# Mutating an antibody Fv against chemotaxis protein CheW

The surface of CheW covered by this antibody took in the N-terminus, a short helix, and neighbouring strands and loops, mixing hydrophobic side chains with histidines and charged residues. The target protein came from a Deltaproteobacteria bacterium.

Target sequence: MASPWLRFKIGDSACAIPLHAVVEVTSAGTPRLIPLVPLRVGGILNVRGEPLPVVNGGVVLSDQPSDIHRHVIVLEHEHARIGILVGHVSRIERTMPSTPADDDAAMSCAHVRWVTDGDERLGLVDPEALFQRATELLTEQRPLMGEEPCQSVF

Starting Fv: VH: QVQLEQSGAEVKKPGSSVKVSCKASGPNSISRFLSWVRQAPGQGLEWMGRIIPQLDYTNYAQKFQGRVTFTADKSTATSYMELRSLKSEDTAVYYCARVEKGYGTVRFEVWGLGTTVTVSS VL: DIVMTQSPLSLPVIPGEPASISCRSSQSLLVSNGKNGLDWYLQKPGQSPQLLIYLASNRASGVPDRFSGSGSGTDFTLTISRVEAEDVGVYYCLQGLFDEPNTFGGGTKLEIK

Predicted starting complex, target first:
């Protein structure tokens, strides 16, 4: 059985993530500020009475904050959950394009691989790598060999 | 403490259709992810498929593809399973189950009481 | 589809004795972080199934400590350390991989001698 993908947008960037990795999609609210985490990076949402750490989708994708968030994509790893603030969640795809974008090697990284979808680029997200990146953004720690895994596409 | 309330028993003729309802109630009563499972008399459990209403996503077991339709009414927290072109071997108890998801896996944490569907001429 | 094979089909036990039920899958159920997409369910007479164990070894809420799950990959075991009369019913394993059609084992009927 082919693995379905969830299509969504971060700013103007079209993205997809394997549906099996998505715990849920919920409405974005206004995150509360965490004293040591800049609001442009992330915060905490209250989801049905439970705190959910969230990160800005633009920051996690390309270090460029996105401004408009309609949804949160909830991921889970090692009994922890994190939300990714995204613009719009659109549809489920059963088949994803595999044709690398012209500059795919320069733009791809551990948590996103860029492919061509018609005349547009599509970022195929690796869920575990994205979770790890989002966690790093919320913990104030940067690797000493601070590899920036992705170039900005904005 | 989510509860799943299913519609009552049905007796159907071969070739007809049946539509079973599953209503979620209690805390977090909005159904986000459901599976349907059936059990023929004296037999084991058989997965029929799943629905994620928030994403308009359905996935059916190959055996039922083309004969079954899952729908949901988000405003009433009620989901439906319709099975068409009924045969005698479709006689079974039909369960809905609320699905929890993590690590690319699912588990069926809450089950309805079941709806007995009898197909006989 | 992933085939799930349970043994034994019938398991008569004396109350107070241990019991063990085996489940084998035709493909590995190993997913991320070393987790396995394998659940155990109990269907007591006249009742709906209920979840006992998920991710191979995690007890569901309210499940007594005498139930435990073990195994990885393709071979899994449900163990009841001391069977009680209320444990009577049919036990099913389930592979719960999201990307697969979910399939149940054939069931193991546990009954009191």
């Amino acid at each position: 059985m082919a693995s379905p993908w969830l299509r969504f947008k971060i700013g103007d960037s079209a993205c997809a993530i394997p549906l099996h990795a998505v715990v849920e999609v919920t409405s974005a609210g206004t995150p509360r500020l965490i004293p040591l985490v800049p609001l442009r990076v992330g915060g905490i949402l209250n989801v049905r009475g439970e705190p959910l750490p969230v990160v800005n989708g633009g920051v996690v994708l390309s270090d460029q904050p996105s401004d408009i968030h309609r949804h949160v994509i909830v991921l889970e790893h090692e009994h922890a959950r994190i939300g990714i603030l995204v613009g719009h969640v659109s549809r489920i795809e059963r088949t994803m394009p595999s044709t690398p974008a012209d500059d795919d090697a320069a733009m791809s990284c551990a948590h996103v691989r860029w492919v061509t979808d018609g005349d547009e680029r599509l970022g195929l997200v690796d869920p575990e790598a994205l979770f790890q990146r989002a966690t790093e953004l919320l913990t104030e720690q940067r690797p000493l060999m601070g590899e920036e895994p992705c170039q900005s596409v904005f | 403490q989510v509860q799943l309330e299913q519609s009552g028993a049905e007796v159907k003729k071969p070739g007809s259709s049946v539509k079973v309802s599953c209503k979620a109630s209690g805390p977090n009563s909005i159904s986000r992810f459901l599976s349907w499972v059936r059990q023929a008399p004296g037999q084991g459990l058989e997965w029929m498929g799943r629905i994620i209403p928030q994403l308009d996503y359905t996935n059916y077991a190959q055996k039922f593809q083309g004969r079954v339709t899952f729908t949901a009414d988000k405003s009433t927290a009620t989901s439906y399973m319709e099975l068409r072109s009924l045969k005698s071997e479709d006689t079974a108890v039909y369960y809905c189950a609320r699905v929890e998801k993590g690590y690319g896996t699912v588990r069926f944490e809450v089950w309805g009481l079941g709806t007995t569907v009898t197909v006989s001429s | 589809d992933i085939v799930m094979t349970q043994s034994p089909l019938s398991l008569p036990v004396i109350p107070g004795e241990p019991a063990s039920i085996s489940c084998r899958s035709s493909q590995s159920l190993l997913v991320s972080n070393g987790k396995n997409g394998l659940d155990w369910y109990l269907q007591k007479p006249g009742q709906s199934p209920q979840l006992l164990i998920y991710l191979a070894s995690n007890r569901a809420s309210g499940v007594p400590d005498r139930f435990s799950g073990s195994g990885s990959g393709t071979d899994f075991t449900l163990t009841i350390s001391r069977v009680e009369a209320e444990d009577v019913g049919v036990y099913y394993c389930l592979q719960g991989l999201f990307d697969e059609p979910n399939t149940f084992g054939g069931g193991t009927k546990l009954e009191i001698k």

All structures and binding outcomes here were computed from modelled interfaces, and none was measured. Antibody residues carry the prefix H: (heavy chain) or L: (light chain) and are numbered sequentially along each chain. Unprefixed residues, such as the histidine H20, belong to the target. Each variant was made from, and compared with, the best design up to that point, called the parent.

## H:G102N + L:D99W

Predicted affinity following H:G102N + L:D99W turned out far lower. In the parent, H:G102 in CDR-H3 only grazed E76, while L:D99 in CDR-L3 lay against S3 and H20 and hydrogen-bonded to both. The variant could not be placed reliably on the target. Tryptophan is bulky and lacks aspartate's acceptor oxygens, which may have mattered, but the glycine mutation could also have contributed.

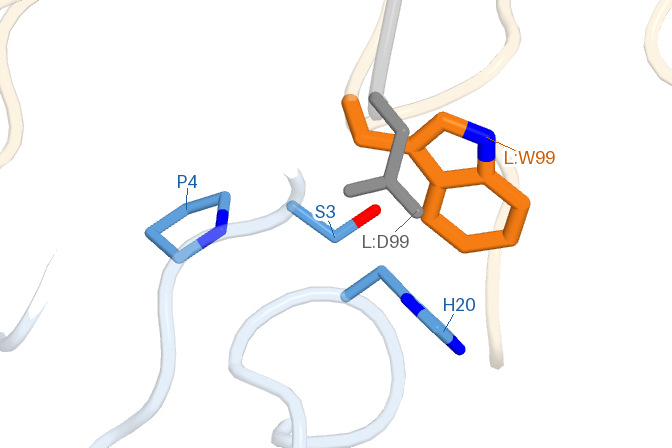
L:D99W beside S3, P4 and H20, with the variant laid onto the parent's pose, the old side chain gray, the new one orange and target residues blue. In every panel, a dashed line is a polar contact in that particular model; a bond that most other predictions lack is treated as absent in the text.

## L:N58D + L:D99Y

Modelled binding with L:N58D + L:D99Y worsened sharply, and no dependable pose emerged. L:N58 in CDR-L2 had made no lasting contact with the target. That left the loss of the L:D99 hydrogen bonds as the likelier cause, although the pair did not separate the two effects.

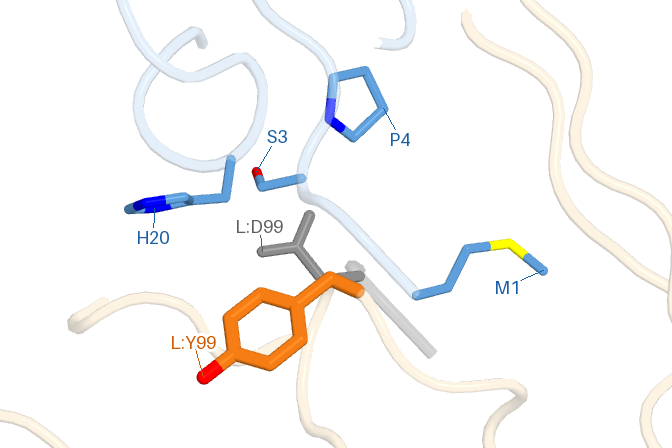
L:D99Y with M1, S3, P4 and H20.

## H:L55V + L:F98Q

H:L55V + L:F98Q gave a much worse predicted binder. H:L55 in CDR-H2 had rested on L6, V25 and I92, and L:F98 in CDR-L3 on L19 and H20. Valine shortened one hydrophobic side chain and glutamine made the other polar. Either could have weakened the packing, and the variant had no well-defined pose to tell them apart.

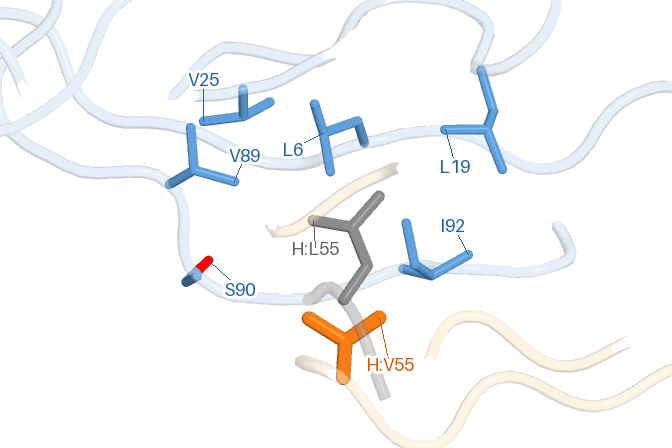
H:L55V with L6, L19, V25, V89, S90 and I92.

## L:D99S

Variant L:D99S behaved as a severely compromised binder in the predictions, with no reliable placement. This mutation isolated the aspartate. Serine is small and polar, so excess bulk could not explain the loss. The site probably needed the reach or charge of a carboxylate to engage S3 and H20 together.

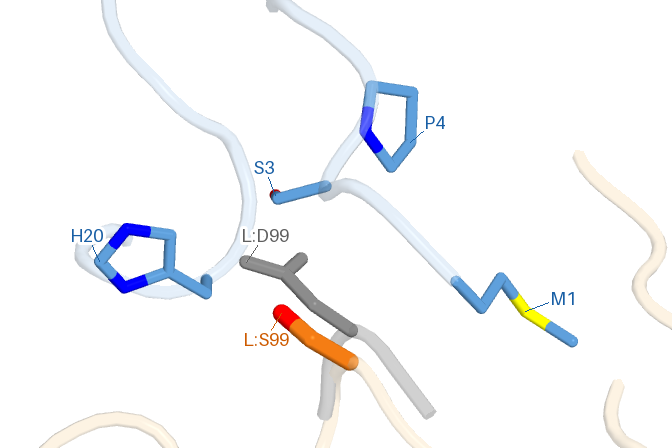
L:D99S with M1, S3, P4 and H20.

## L:F98Y

Computed affinity following L:F98Y fell steeply, and the pose became uncertain. Tyrosine only added a hydroxyl to the ring that had packed against L19 and H20. A snug, partly buried site might offer that group neither room nor a hydrogen-bond partner, though this remained an inference.

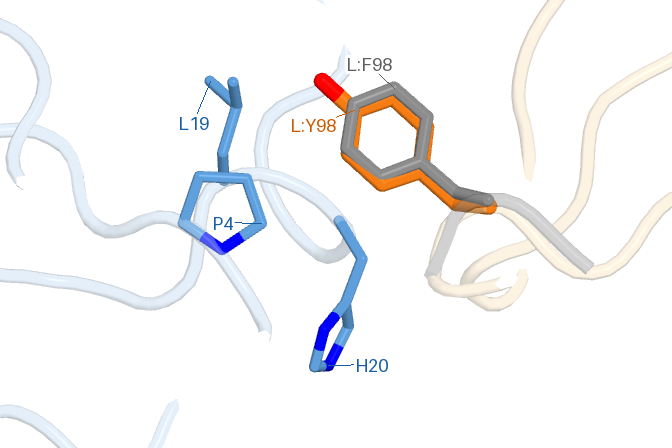
L:F98Y with P4, L19 and H20, the variant laid onto the parent's pose.

## H:T58Y + L:D99Y

Predicted binding with H:T58Y + L:D99Y worsened greatly, leaving no trustworthy pose. H:T58 in CDR-H2 had bonded to R94 through its backbone, which a new side chain could in principle preserve. Since replacing L:D99 alone had already been damaging, this pair said little about H:Y58.

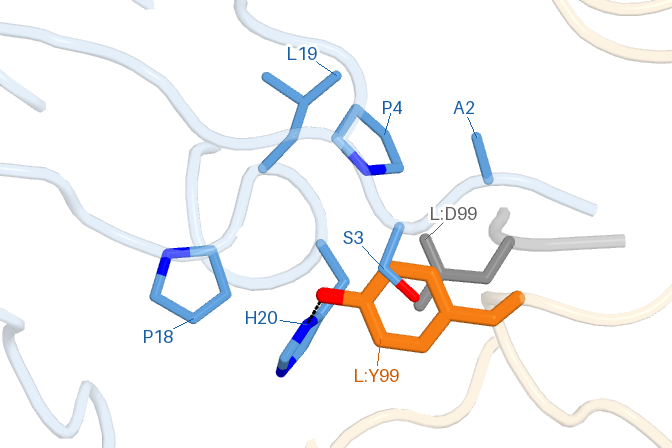
L:D99Y with A2, S3, P4, P18, L19 and H20.

## H:R32Y + L:D99I

H:R32Y + L:D99I made a far worse binder in the model. H:R32 in CDR-H1 had sat near the similarly charged R48, so a neutral residue might have eased repulsion. Isoleucine, however, could not supply the side-chain hydrogen bonds of L:D99. No settled pose was found, and any benefit from H:R32Y went unseen.

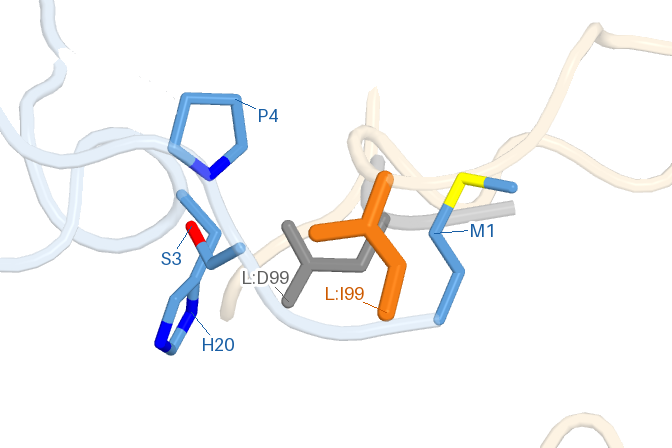
L:D99I with M1, S3, P4 and H20.

## H:N28G + L:N33D

Variant H:N28G + L:N33D behaved as an improved binder in the predictions. H:N28 in CDR-H1 had only brushed R48, and glycine made no steady contact. In CDR-L1, L:D33 kept the asparagine's hydrogen bond and packing with H77, and added packing on E78 and a hydrogen bond to its backbone. L:K35 also gained a hydrogen bond to H79.

A closer fit to this loop may have outweighed placing a negative charge near E128, although the glycine's share was unknown. Both mutations were carried forward in the new parent.

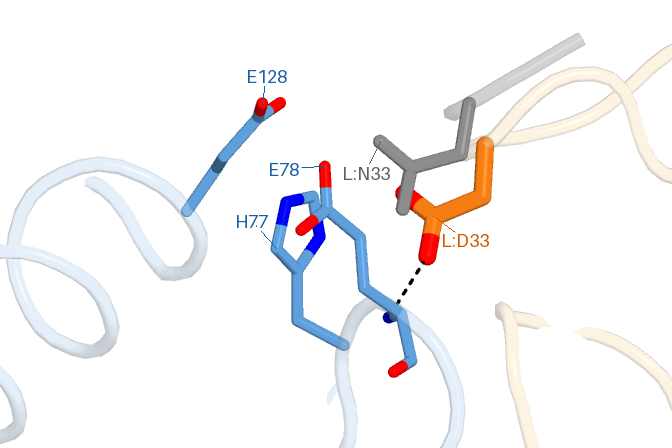
L:N33D with H77, E78 and E128.

## H:K101M + L:D33N

Predicted affinity following H:K101M + L:D33N turned out much lower, with no credible pose. H:K101 in CDR-H3 had packed on H20 and hydrogen-bonded to the backbone of L19, H20 and V22. Lysine's ammonium group suits the exposed carbonyls at the end of a helix, whereas methionine offers similar length without a donor. L:D33N gave up the aspartate but restored a residue that the starting design had accommodated, so losing the lysine was the stronger suspect.

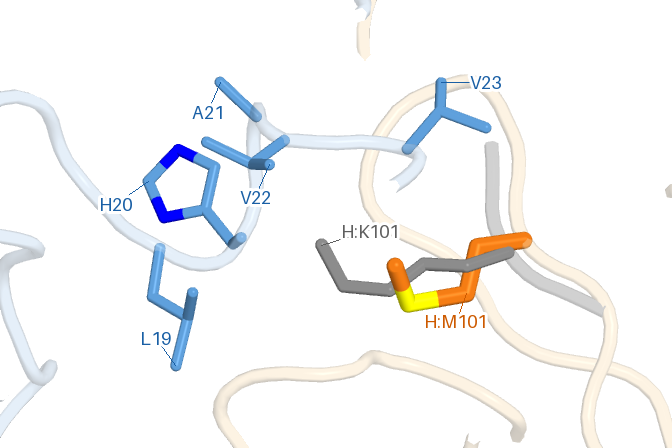
H:K101M with L19, H20, A21, V22 and V23, the variant laid onto the parent's pose.

## H:N59F + H:G102A

Computed binding with H:N59F + H:G102A worsened. In CDR-H2, H:F59 packed on M1, which the parent's asparagine had scarcely reached. H:A102, like the glycine, only skimmed E76, but neighbouring H:K101 lost its hydrogen bond to the H20 backbone. The added methyl may have shifted CDR-H3, and packing on a probably mobile terminus may have been poor compensation. Neither mutation was tested alone.

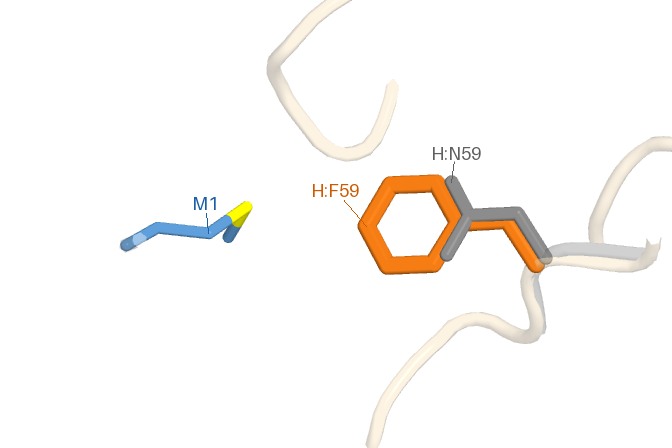
H:N59F with M1.

## H:Y57T + L:F98L

H:Y57T + L:F98L was predicted to be a far worse binder. H:Y57 in CDR-H2 had spread over P4, L19 and I92, while L:F98 covered L19 and H20. Both mutations removed an aromatic ring from around L19, plausibly leaving this hydrophobic area underfilled. The pose was too uncertain to apportion the damage.

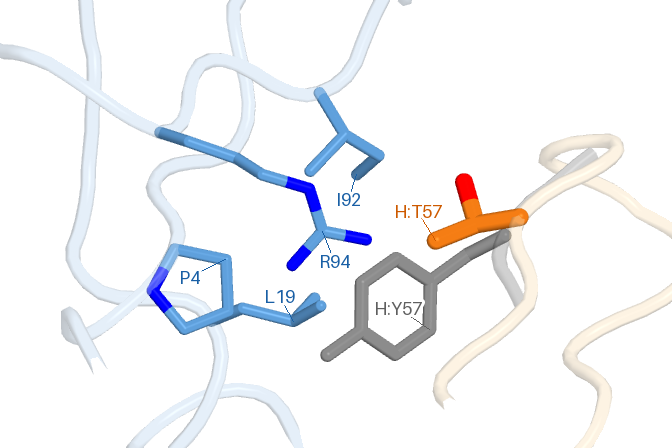
H:Y57T with P4, L19, I92 and R94, the variant laid onto the parent's pose.

## H:K101N + L:F98L

Variant H:K101N + L:F98L behaved as a badly compromised binder in the model and could not be positioned with confidence. Asparagine can donate hydrogen bonds, but it is neutral and probably too short to reach the backbone of L19, H20 and V22 as lysine had. Removing the ring at L:98 altered contacts with the same helix at the same time.

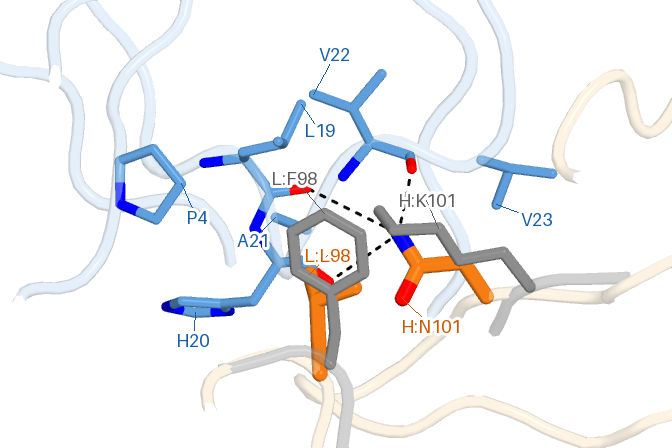
H:K101N + L:F98L with P4, L19, H20, A21, V22 and V23.

## H:L55F + L:K35R

Predicted affinity following H:L55F + L:K35R turned out higher. H:F55 kept the leucine's contacts with L6, V25 and I92 and extended to V89, apparently filling the hydrophobic patch more fully. In CDR-L1, L:R35 traded the lysine's hydrogen bond to H79 for a salt bridge with E76, packing on E78 and a hydrogen bond to the E78 backbone. Arginine's broad, positive head suited this acidic stretch.

Elsewhere, H:Y57 gained a hydrogen bond to R94, H:K101 packed on V22, and H:Y103 in CDR-H3 packed on H20. H:Y103 left H77 and the H79 backbone, and L:D33 lost its hydrogen bond to H77. The gain could not be assigned to either mutation, and both joined the parent.

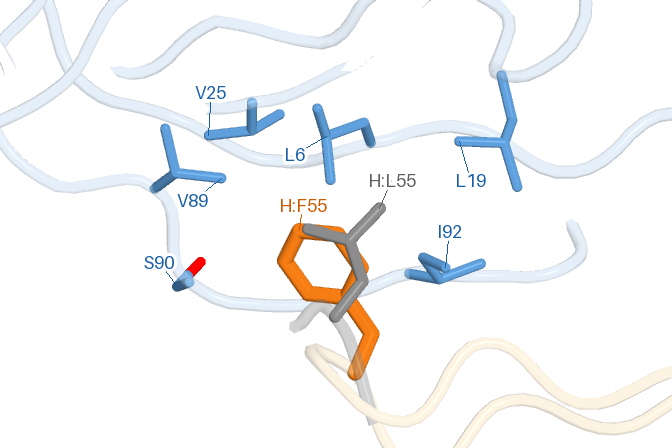
H:L55F with L6, L19, V25, V89, S90 and I92.

## H:K101L + H:Y103G

Modelled binding with H:K101L + H:Y103G worsened markedly. H:L101 only grazed the region where lysine had made its hydrogen bonds. H:Y103 had packed on H20, A21, E76 and E128, bonding to E128 and, through its own backbone, to E76. Glycine left only faint contact with H20 and E76.

The loosening seemed to spread to CDR-L1: L:D33 came off H77, and both it and L:R35 lost their bonds to the E78 backbone. New packing of H:Q54 on V25 did not make up for these losses.

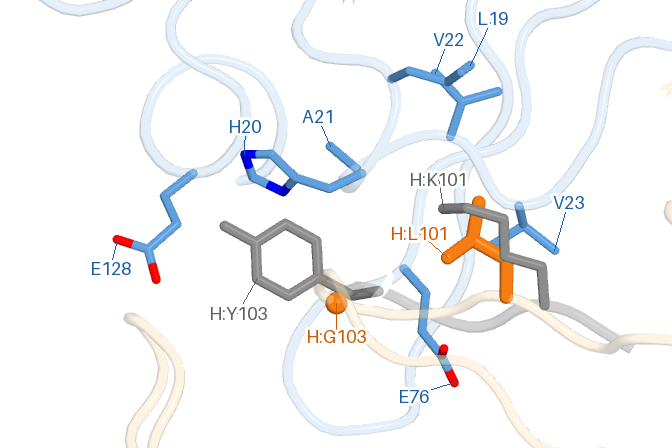
H:K101L + H:Y103G with L19, H20, A21, V22, V23, E76 and E128.

## H:G104K

H:G104K gave a better predicted binder. This CDR-H3 position kept its backbone-to-backbone hydrogen bond with H20, and the new side chain packed against that histidine. H:K101 gained packing on V23, while H:Y103 gave up its contact with H20. Lysine's long aliphatic stem probably covered surface that glycine could not, and no salt bridge appeared to suggest a direct role for its charge. The variant became the parent.

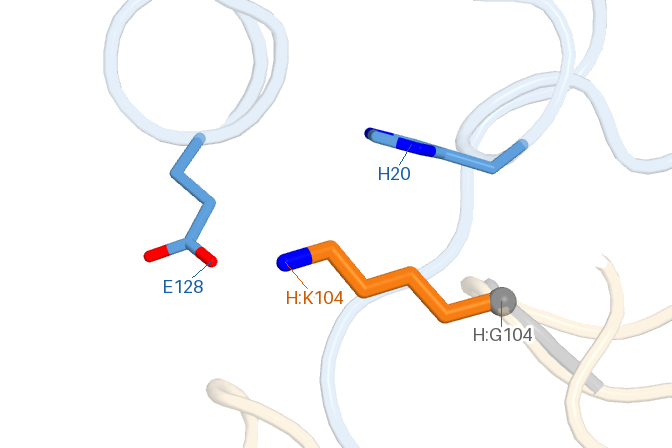
H:G104K with H20 and E128.

## L:F98L

Variant L:F98L behaved as a compromised binder in the predictions. Leucine still packed on H20 but no longer reached L19. Next door, L:D99 lost its hydrogen bonds to S3 and H20, and L:S32 lost its bond to E128. New packing of H:F55 on S90 and R91, and of H:K101 on L19, did not compensate. The phenyl ring may therefore have both covered L19 and held its polar neighbour in place.

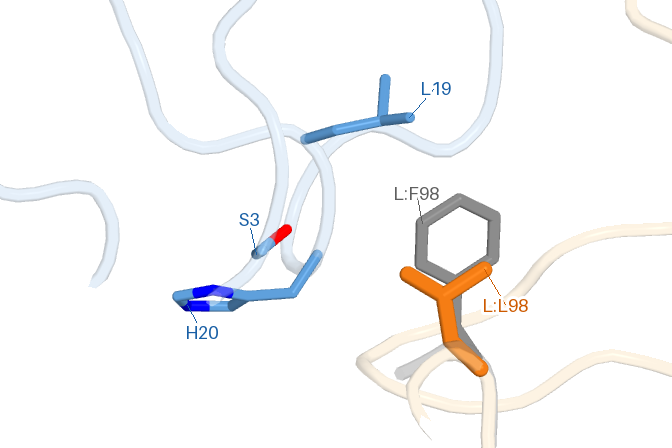
L:F98L with S3, L19 and H20.

## The resulting design

The best design overall carried H:N28G + H:L55F + H:G104K + L:N33D + L:K35R. It was predicted to bind far better than the starting Fv, with a confidently modelled interface.

Final Fv: VH: QVQLEQSGAEVKKPGSSVKVSCKASGPGSISRFLSWVRQAPGQGLEWMGRIIPQFDYTNYAQKFQGRVTFTADKSTATSYMELRSLKSEDTAVYYCARVEKGYKTVRFEVWGLGTTVTVSS VL: DIVMTQSPLSLPVIPGEPASISCRSSQSLLVSDGRNGLDWYLQKPGQSPQLLIYLASNRASGVPDRFSGSGSGTDFTLTISRVEAEDVGVYYCLQGLFDEPNTFGGGTKLEIK

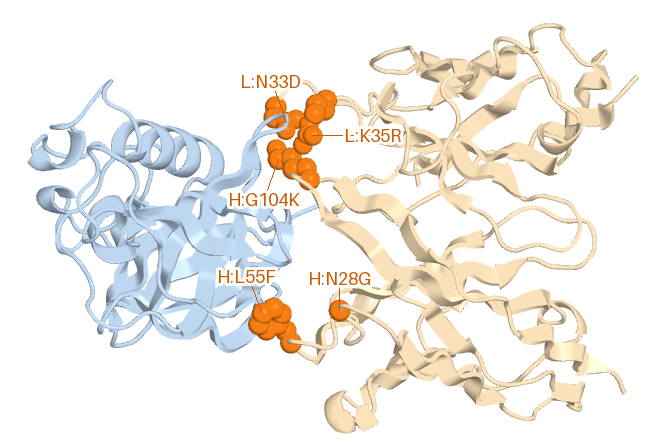
The whole final complex, with the target pale blue, the binder pale orange and side chains that differ from the start as orange spheres.

## What this target wants from a binder

The predictions favored close coverage of the helix around H20. The clearest evidence, from single mutations, supported aspartate at L:99 for hydrogen bonds to S3 and H20, phenylalanine at L:98 against L19 and H20, and lysine over glycine at H:104. Paired mutations also pointed to a long, positive donor at H:101 for the target backbone and to tyrosine at H:103 against A21, E76 and E128.

On the flanks, the favored designs placed aromatics at H:55 and H:57, over the hydrophobic surface around V25 and I92. They met the loop from E76 to E78 with arginine at L:35 and aspartate at L:33. These preferences all came from pairs and were less certain.

The predictions argued against replacing L:D99, adding a hydroxyl to L:F98 or shrinking it, and neutralizing H:K101. Variants that trimmed H:55, H:57 or H:103, or enlarged H:G102, also fared worse, though always alongside another mutation.